Client: The target is an acylphosphatase from Clostridium beijerinckii: MIRYSAIVQGRVQGVGFRYFIQLTACKLSLTGWCKNLMNGNVEIEVQGLENNVLSFVSEIKKGNGFAKVSDIDLNILPVLDGEKKFSIKY

The starting nanobody is: QVQLQESGGGLVQAGGSLRLSCAASGITSSNYDMAWYRQTPGKQRERIAIIYRAGQIKYVDSVKGRFTISRDDAKNTMYLQMNSLIPEDTAVYYCNLARMRVFRPIEFWGRGTQVTVSS

Here is the predicted structure of the unmutated complex.
Amino acid sequence: MIRYSAIVQGRVQGVGFRYFIQLTACKLSLTGWCKNLMNGNVEIEVQGLENNVLSFVSEIKKGNGFAKVSDIDLNILPVLDGEKKFSIKY
Amino acid sequence: QVQLQESGGGLVQAGGSLRLSCAASGITSSNYDMAWYRQTPGKQRERIAIIYRAGQIKYVDSVKGRFTISRDDAKNTMYLQMNSLIPEDTAVYYCNLARMRVFRPIEFWGRGTQVTVSS
Repeated sequence: MIRYSAIVQGRVQGVGFRYFIQLTACKLSLTGWCKNLMNGNVEIEVQGLENNVLSFVSEIKKGNGFAKVSDIDLNILPVLDGEKKFSIKY
Repeated sequence: QVQLQESGGGLVQAGGSLRLSCAASGITSSNYDMAWYRQTPGKQRERIAIIYRAGQIKYVDSVKGRFTISRDDAKNTMYLQMNSLIPEDTAVYYCNLARMRVFRPIEFWGRGTQVTVSS
């Protein structure tokens, strides 16, 4: 089990990106959340099996065909107990 | 220009202690994960301790309980307290600062400091 914070930069808001993030996390059995930031970036916290988290990061890097990801800044966080879903926060 | 300078190495008797320091300049250390590595001749450099930006700490089993990593970001400095030293701890110890950026990974290394543990 590993937990990351990810700050995603680029043309990443207003293009269905948070929905893509949520679907990708669910497909990979990951928990956490994503949120649009006031500065135009997307913030993610994601947790699960390390190989699945790495796959998630690879998919987010590629984007959904509409988003243009220019950077992803990763930070390791403490693992949370009892987190059961991946949510979009507003 | 980023520089990492290790200090505190030297010769010590088995069972003794040393405190290593790593002073960073040219960067803000709070933006980085900070780690100690060591290397013996003929072996790959091994990460022995890491303290992440969020404060999580990890050690390899061979030093757990004997070594303590810490950081003082106000001084741009990281430390390694090494207690109960054994001859197998003899190595060059390296300071490492890193930030995980998927498109542009960032990593800095110190020059290393020799630690020699005599029996």

Where does it sit?

Consultant: Mainly along the target's strand from Ser70 to Ile76, beside helix residue Lys61. The binder's CDR3 pairs backbone to backbone with target Ile72 and Leu74, while CDR2 meets Asp73 through Ile76. Both chains are numbered sequentially, without antibody numbering. All structures and changes in binding here are predictions, not measurements.

Client: Round 1 makes R101Y, F103S and R104I in CDR3. What do the old residues touch?

Consultant: Both arginines form salt bridges with target Asp71, and Phe103 lies against target Lys61 and Val69 through Ile72. The set is predicted to impair binding severely, with no reliable pose. Losing two charge pairs and a large ring together could explain that.

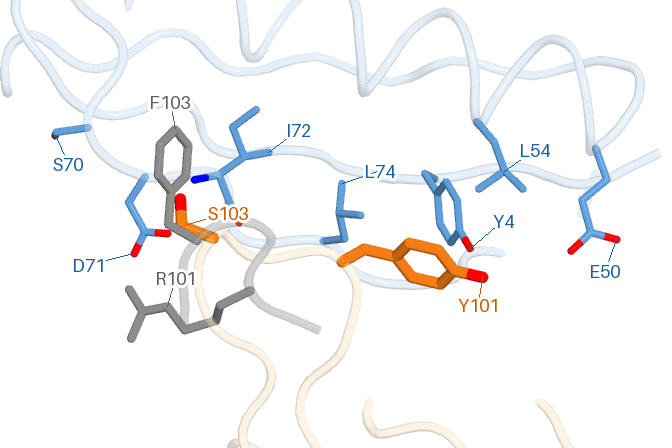
R101Y and F103S overlaid on the earlier pose near target Asp71 and Ile72, with old side chains gray, new ones orange and target residues blue. The close-ups each come from a single predicted structure, whose polar contacts are dashed; the text follows the consensus of the predictions, so the two can differ.

Client: Round 2 tries F103D and R104D, replacing the same ring and one bridge to target Asp71.

Consultant: It ranks far lower, and its placement is uncertain. Two carboxylates near the target's Asp71 would probably be repelled, and aspartate offers little of the ring's nonpolar surface.

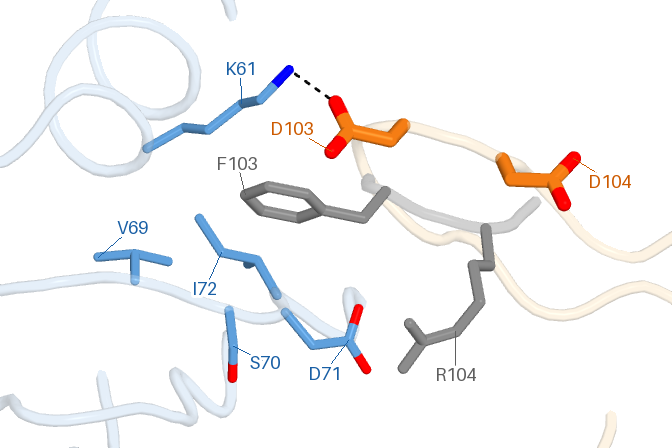
F103D and R104D with target Lys61, Ser70 and Asp71.

Client: What about Q56N, M100R and R101Y in round 3?

Consultant: Binder Gln56, in CDR2, grazes target Ile76 through Pro78. Met100 pairs with target Leu74's backbone and rests on Leu74 through Ile76, while Arg101 bridges to Asp71. The combination is predicted to improve binding and becomes the template. Asn56 settles against target Leu77 and Pro78, Arg100 keeps the Leu74 contacts, and Tyr101 lies over Asp71 and Asp73. Binder Ala54 also gains contact with target Leu77, and Val102 a backbone hydrogen bond to Asp71. A closer fit may outweigh the lost salt bridge, though no change can be credited alone.

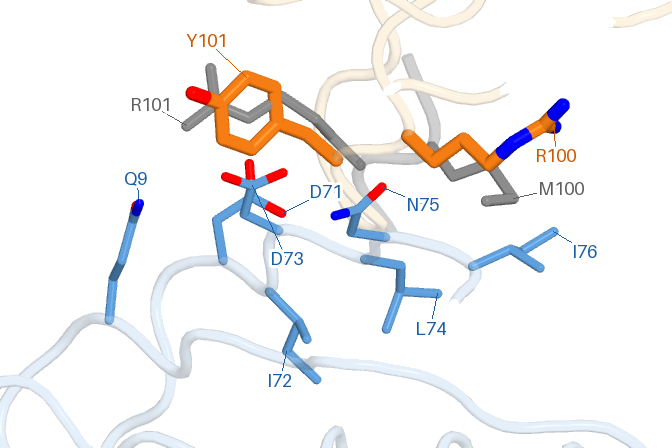
M100R and R101Y along target Asp71 through Ile76.

Client: Round 4 brings R53Y and N56I to CDR2.

Consultant: Binder Arg53 has a salt bridge with target Asp73 and hydrogen bonds to Asn75 and Leu74's backbone; Asn56 touches Leu77 and Pro78. This variant is expected to be a much weaker binder and has no dependable pose. Tyrosine lacks the charge and hydrogen-bond donors to reproduce that network, which may be the cause.

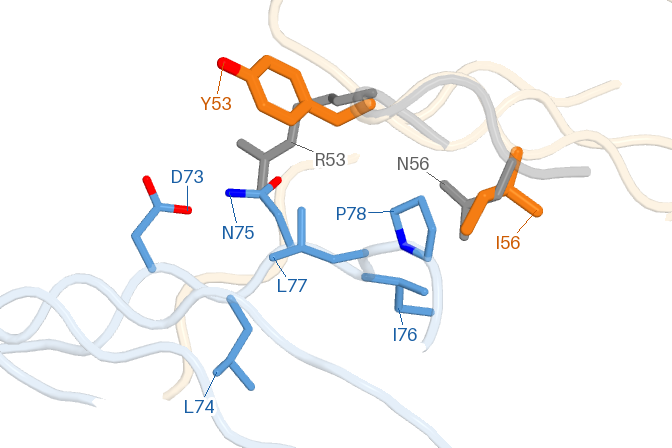
R53Y and N56I beside target Asp73 through Pro78.

Client: And round 5, with A54G, Y101T and V102R?

Consultant: Binder Ala54 touches target Leu77, and Tyr101 covers Asp71 and Asp73. Val102 nestles among target Lys61, Ile72 and Leu74, with backbone bonds to Asp71 and Ile72. The changes are predicted to be strongly deleterious, leaving the pose unresolved. Arginine plausibly suits valine's snug, largely nonpolar spot poorly, especially beside a lysine, and the other two changes remove contact surface.

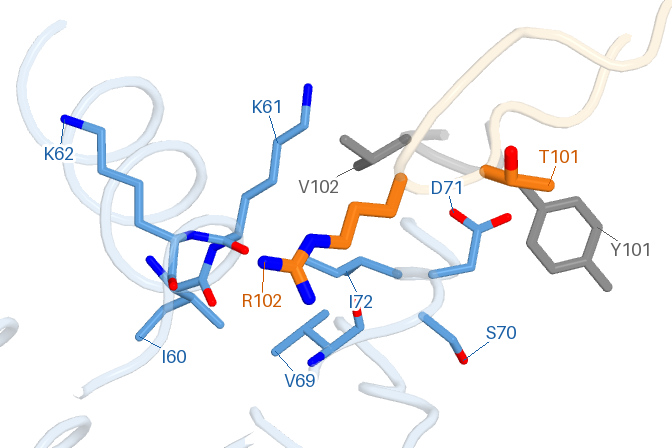
Y101T and V102R overlaid on the earlier pose near target Lys61, Asp71 and Ile72.

Client: Round 6 pairs R53T with N56I, again replacing the partners of target Asp73 through Asn75 and of Leu77 and Pro78.

Consultant: It ranks lower than the template. Thr53 hydrogen-bonds to target Asn75 but loses the Asp73 bridge and the Leu74 bond. Ile56 touches target Ile76 through Pro78, and binder Arg100 gains a hydrogen bond to Tyr4. Those gains apparently fail to compensate. Since round 4 differs only at position 53, threonine is better tolerated there than tyrosine in this setting.

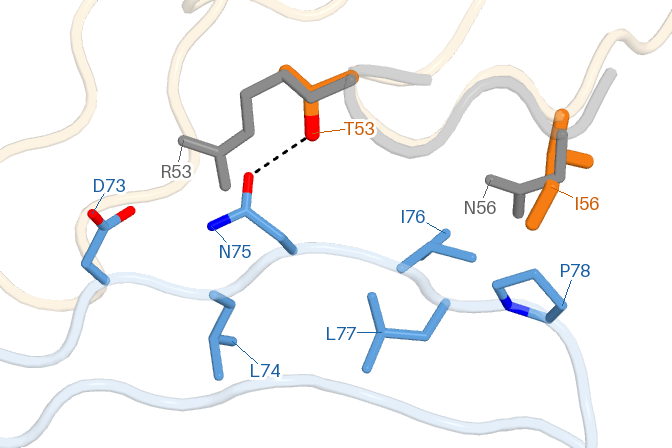
R53T and N56I with target Asp73, Asn75, Leu77 and Pro78.

Client: How do R53M, N56D and F103L fare in round 7?

Consultant: Binder Arg53 and Asn56 hold those same contacts, while Phe103 rests on target Lys61 and Val69 through Asp71, with a backbone bond to Asp71. Predicted binding is badly impaired, and no trustworthy pose emerges. Methionine cannot form a salt bridge, aspartate brings charge to a nonpolar patch, and leucine lacks a flat ring. Any could contribute.

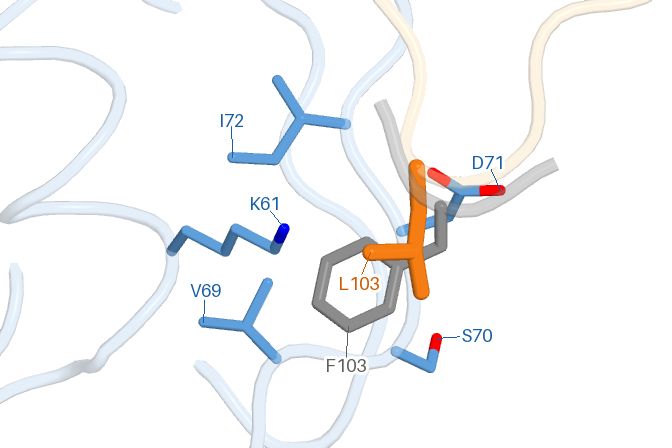
F103L overlaid on the earlier pose near target Lys61 and Val69 through Ile72.

Client: Round 8 is A54G, R100S and F103N.

Consultant: Binder Ala54 meets target Leu77, Arg100 meets Leu74, and Phe103 sits by Lys61. The variant ranks much lower, without a credible pose. All three side chains shrink, so lost packing is a reasonable guess, even though serine could still pair through its backbone.

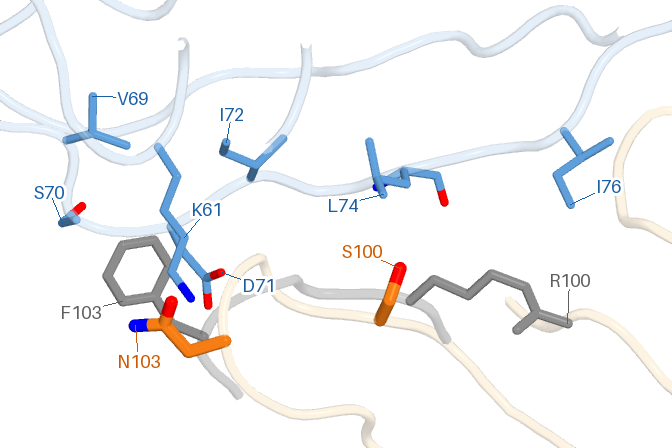
R100S and F103N overlaid on the earlier pose near target Lys61, Asp71 and Leu74.

Client: What happens with R99H, Y101W and F103N in round 9?

Consultant: Binder Arg99 bridges to target Asp73, Tyr101 covers Asp71 and Asp73, and Phe103 leans on Lys61. A far weaker binder is expected, with its position unclear. Histidine is shorter and mostly neutral, so the bridge probably goes along with Phe103's packing. Tryptophan's own effect cannot be separated out.

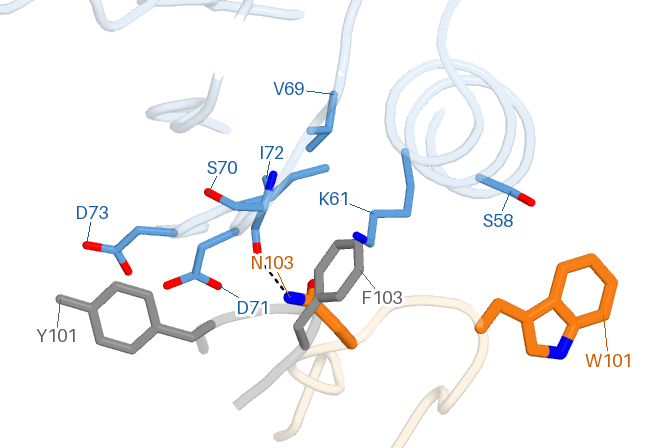
Y101W and F103N with target Lys61, Asp71 and Asp73.

Client: Round 10 combines A54N and F103E, at the residues facing target Leu77 and Lys61.

Consultant: The pair is predicted to be highly deleterious and yields no convincing pose. Glutamate could in principle pair with target Lys61, but it would also lie near Asp71 and give up the ring. Asparagine may also fit poorly against Leu77.

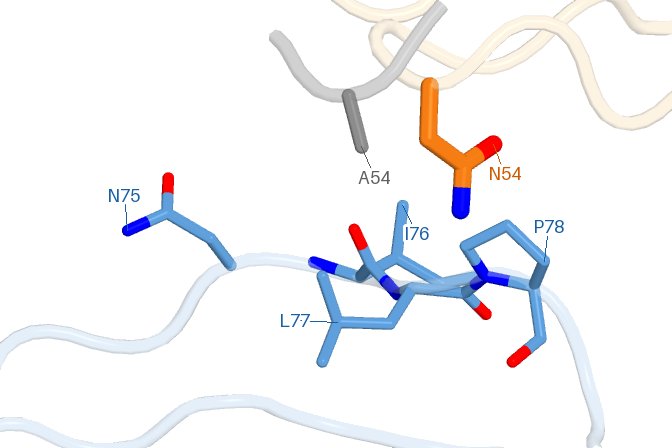
A54N beside target Asn75 through Pro78.

Client: Round 11 tries R53I, R100I and Y101R.

Consultant: Binder Arg53 links to target Asp73 through Asn75, Arg100 pairs with Leu74, and Tyr101 spans Asp71 and Asp73. This ranks far below the template. Ile53 merely touches target Asn75, Ile100 keeps the Leu74 contacts, and Arg101 regains the Asp71 bridge. Binder Val102 and Phe103 lose their backbone bonds to Asp71. The restored bridge seems unable to offset those losses and that of Arg53's network.

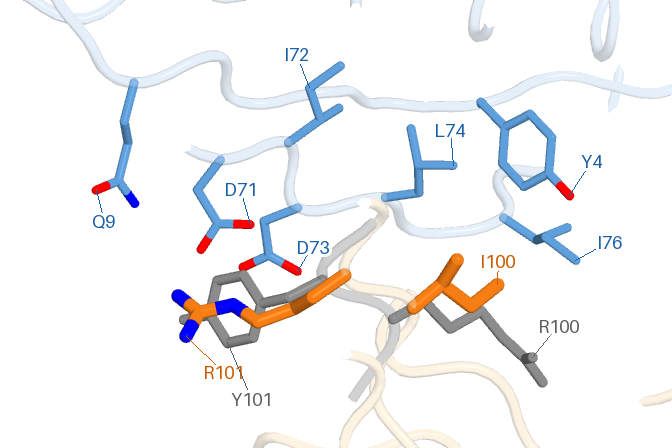
R100I and Y101R with target Asp71, Asp73 and Leu74.

Client: And M34Q, K58E and R104K in round 12?

Consultant: Binder Met34 in CDR1 and Lys58 in CDR2 make no lasting contact, while Arg104 bridges to target Asp71. The result is expected to be a stronger binder and is the new template. Gln34 and Glu58 stay off the target, and Lys104 has a backbone hydrogen bond to Asp71 in place of the bridge. The contacts do not explain the gain.

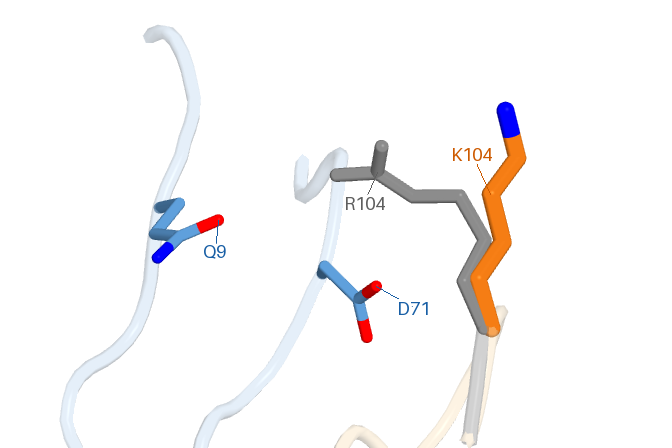
R104K with target Gln9 and Asp71.

Client: Round 13 makes D33Q and I57T.

Consultant: Binder Asp33 in CDR1 just brushes target Asn75, and binder Ile57 in CDR2 has no stable contact. These changes are predicted to be beneficial and are carried forward. Neither new residue holds onto the target, but binder Arg100 gains a hydrogen bond to target Tyr4. The effect may be indirect, perhaps through loop positioning or less negative charge near an acidic strand.

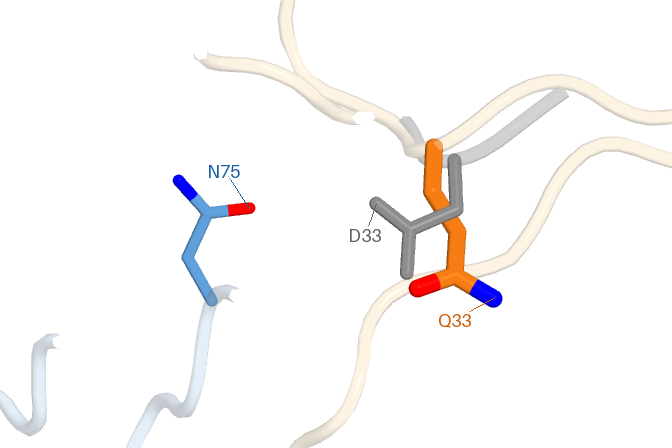
D33Q near target Asn75.

Client: What about N56F and F103Y in round 14?

Consultant: In this template, binder Asn56 hydrogen-bonds to target Ile76's backbone and touches Leu77 and Pro78. Phe103 contacts target Lys61, Ser70 and Asp71. The pair is predicted to impair binding sharply, with no settled pose. Phenylalanine cannot make Asn56's side-chain hydrogen bonds, and tyrosine's hydroxyl may not fit, but either could be responsible.

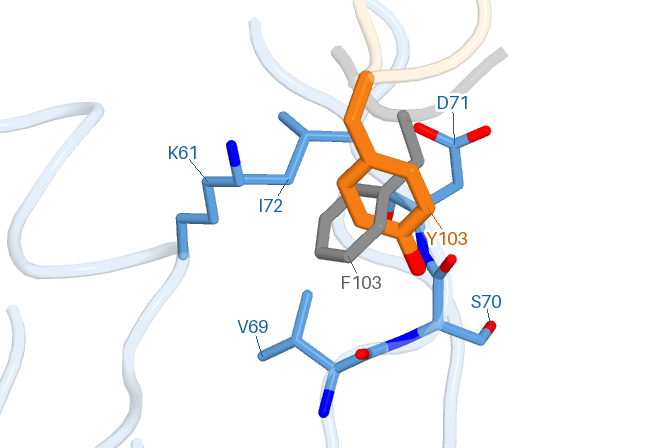
F103Y overlaid on the earlier pose near target Lys61, Ser70 and Asp71.

Client: Round 15 changes three neighbors: Y101V, V102Y and F103M.

Consultant: Binder Tyr101 covers the target's Asp71 and Asp73, Val102 fits against Lys61, Ile72 and Leu74, and Phe103 adjoins Lys61. The design ranks much lower and cannot be placed reliably. Tyrosine may crowd valine's space, while both flanking rings are lost.

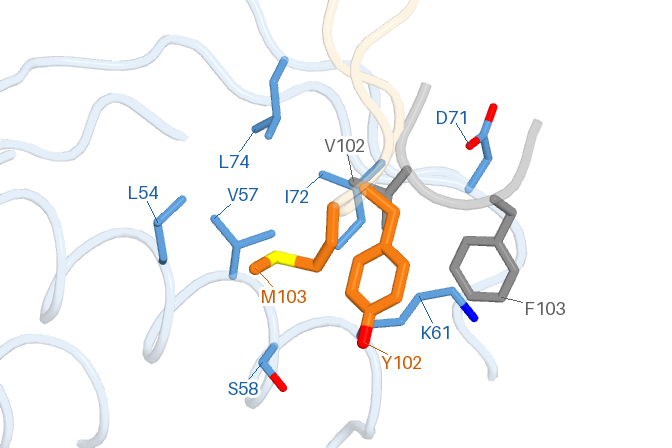
V102Y and F103M with target Val57, Lys61, Ile72 and Leu74.

Client: Round 16 has A54S and F103H.

Consultant: Binder Ala54 now only skims target Asn75 through Leu77, and Phe103 still meets Lys61, Ser70 and Asp71. A much weaker binder is expected, and the pose is doubtful. Histidine's smaller, more polar ring may pack less well, though serine could contribute too.

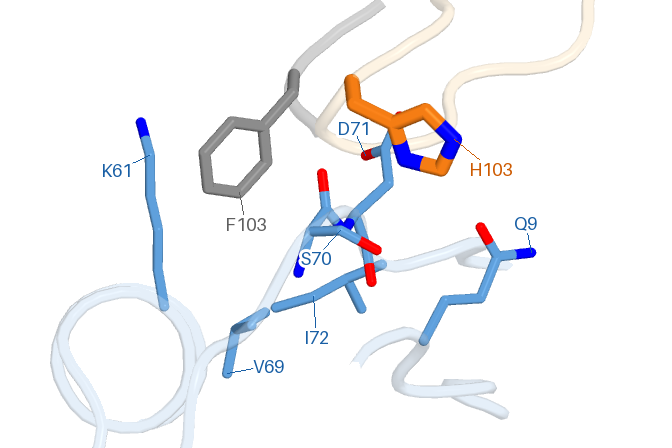
F103H overlaid on the earlier pose near target Lys61, Ser70 and Asp71.

Client: Which design comes out best overall?

Consultant: The round 13 template, carrying D33Q, M34Q, Q56N, I57T, K58E, M100R, R101Y and R104K. It ranks far above the start, with a confidently predicted interface. Its sequence is: QVQLQESGGGLVQAGGSLRLSCAASGITSSNYQQAWYRQTPGKQRERIAIIYRAGNTEYVDSVKGRFTISRDDAKNTMYLQMNSLIPEDTAVYYCNLARRYVFKPIEFWGRGTQVTVSS

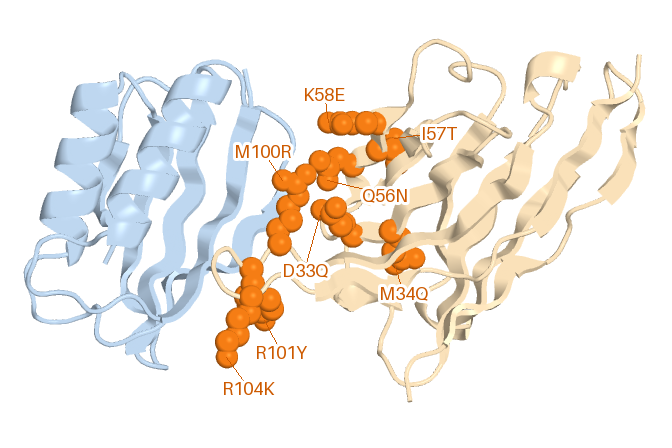
The whole final complex, with the target pale blue, the binder pale orange and side chains that differ from the start as orange spheres.

Client: So what does this target want from a binder?

Consultant: The predictions favor a CDR3 that hydrogen-bonds along the target's Asp71, Ile72 and Leu74, with compact, nonpolar Val102 against Ile72 and Leu74 and Phe103 against Lys61. They favor binder Arg53 and Arg99 pairing with target Asp73. Salt bridges to Asp71 appear dispensable, with Tyr101 and Lys104 serving there. At the other end, binder Tyr52 rests on target Ile76, small polar Asn56 fits Ile76 through Pro78, and Arg100 reaches Tyr4.

They disfavor variants that replace binder Phe103 or Arg53, enlarge Val102, or put acidic side chains near target Asp71. Those changes always come with others, so each warning is an inference.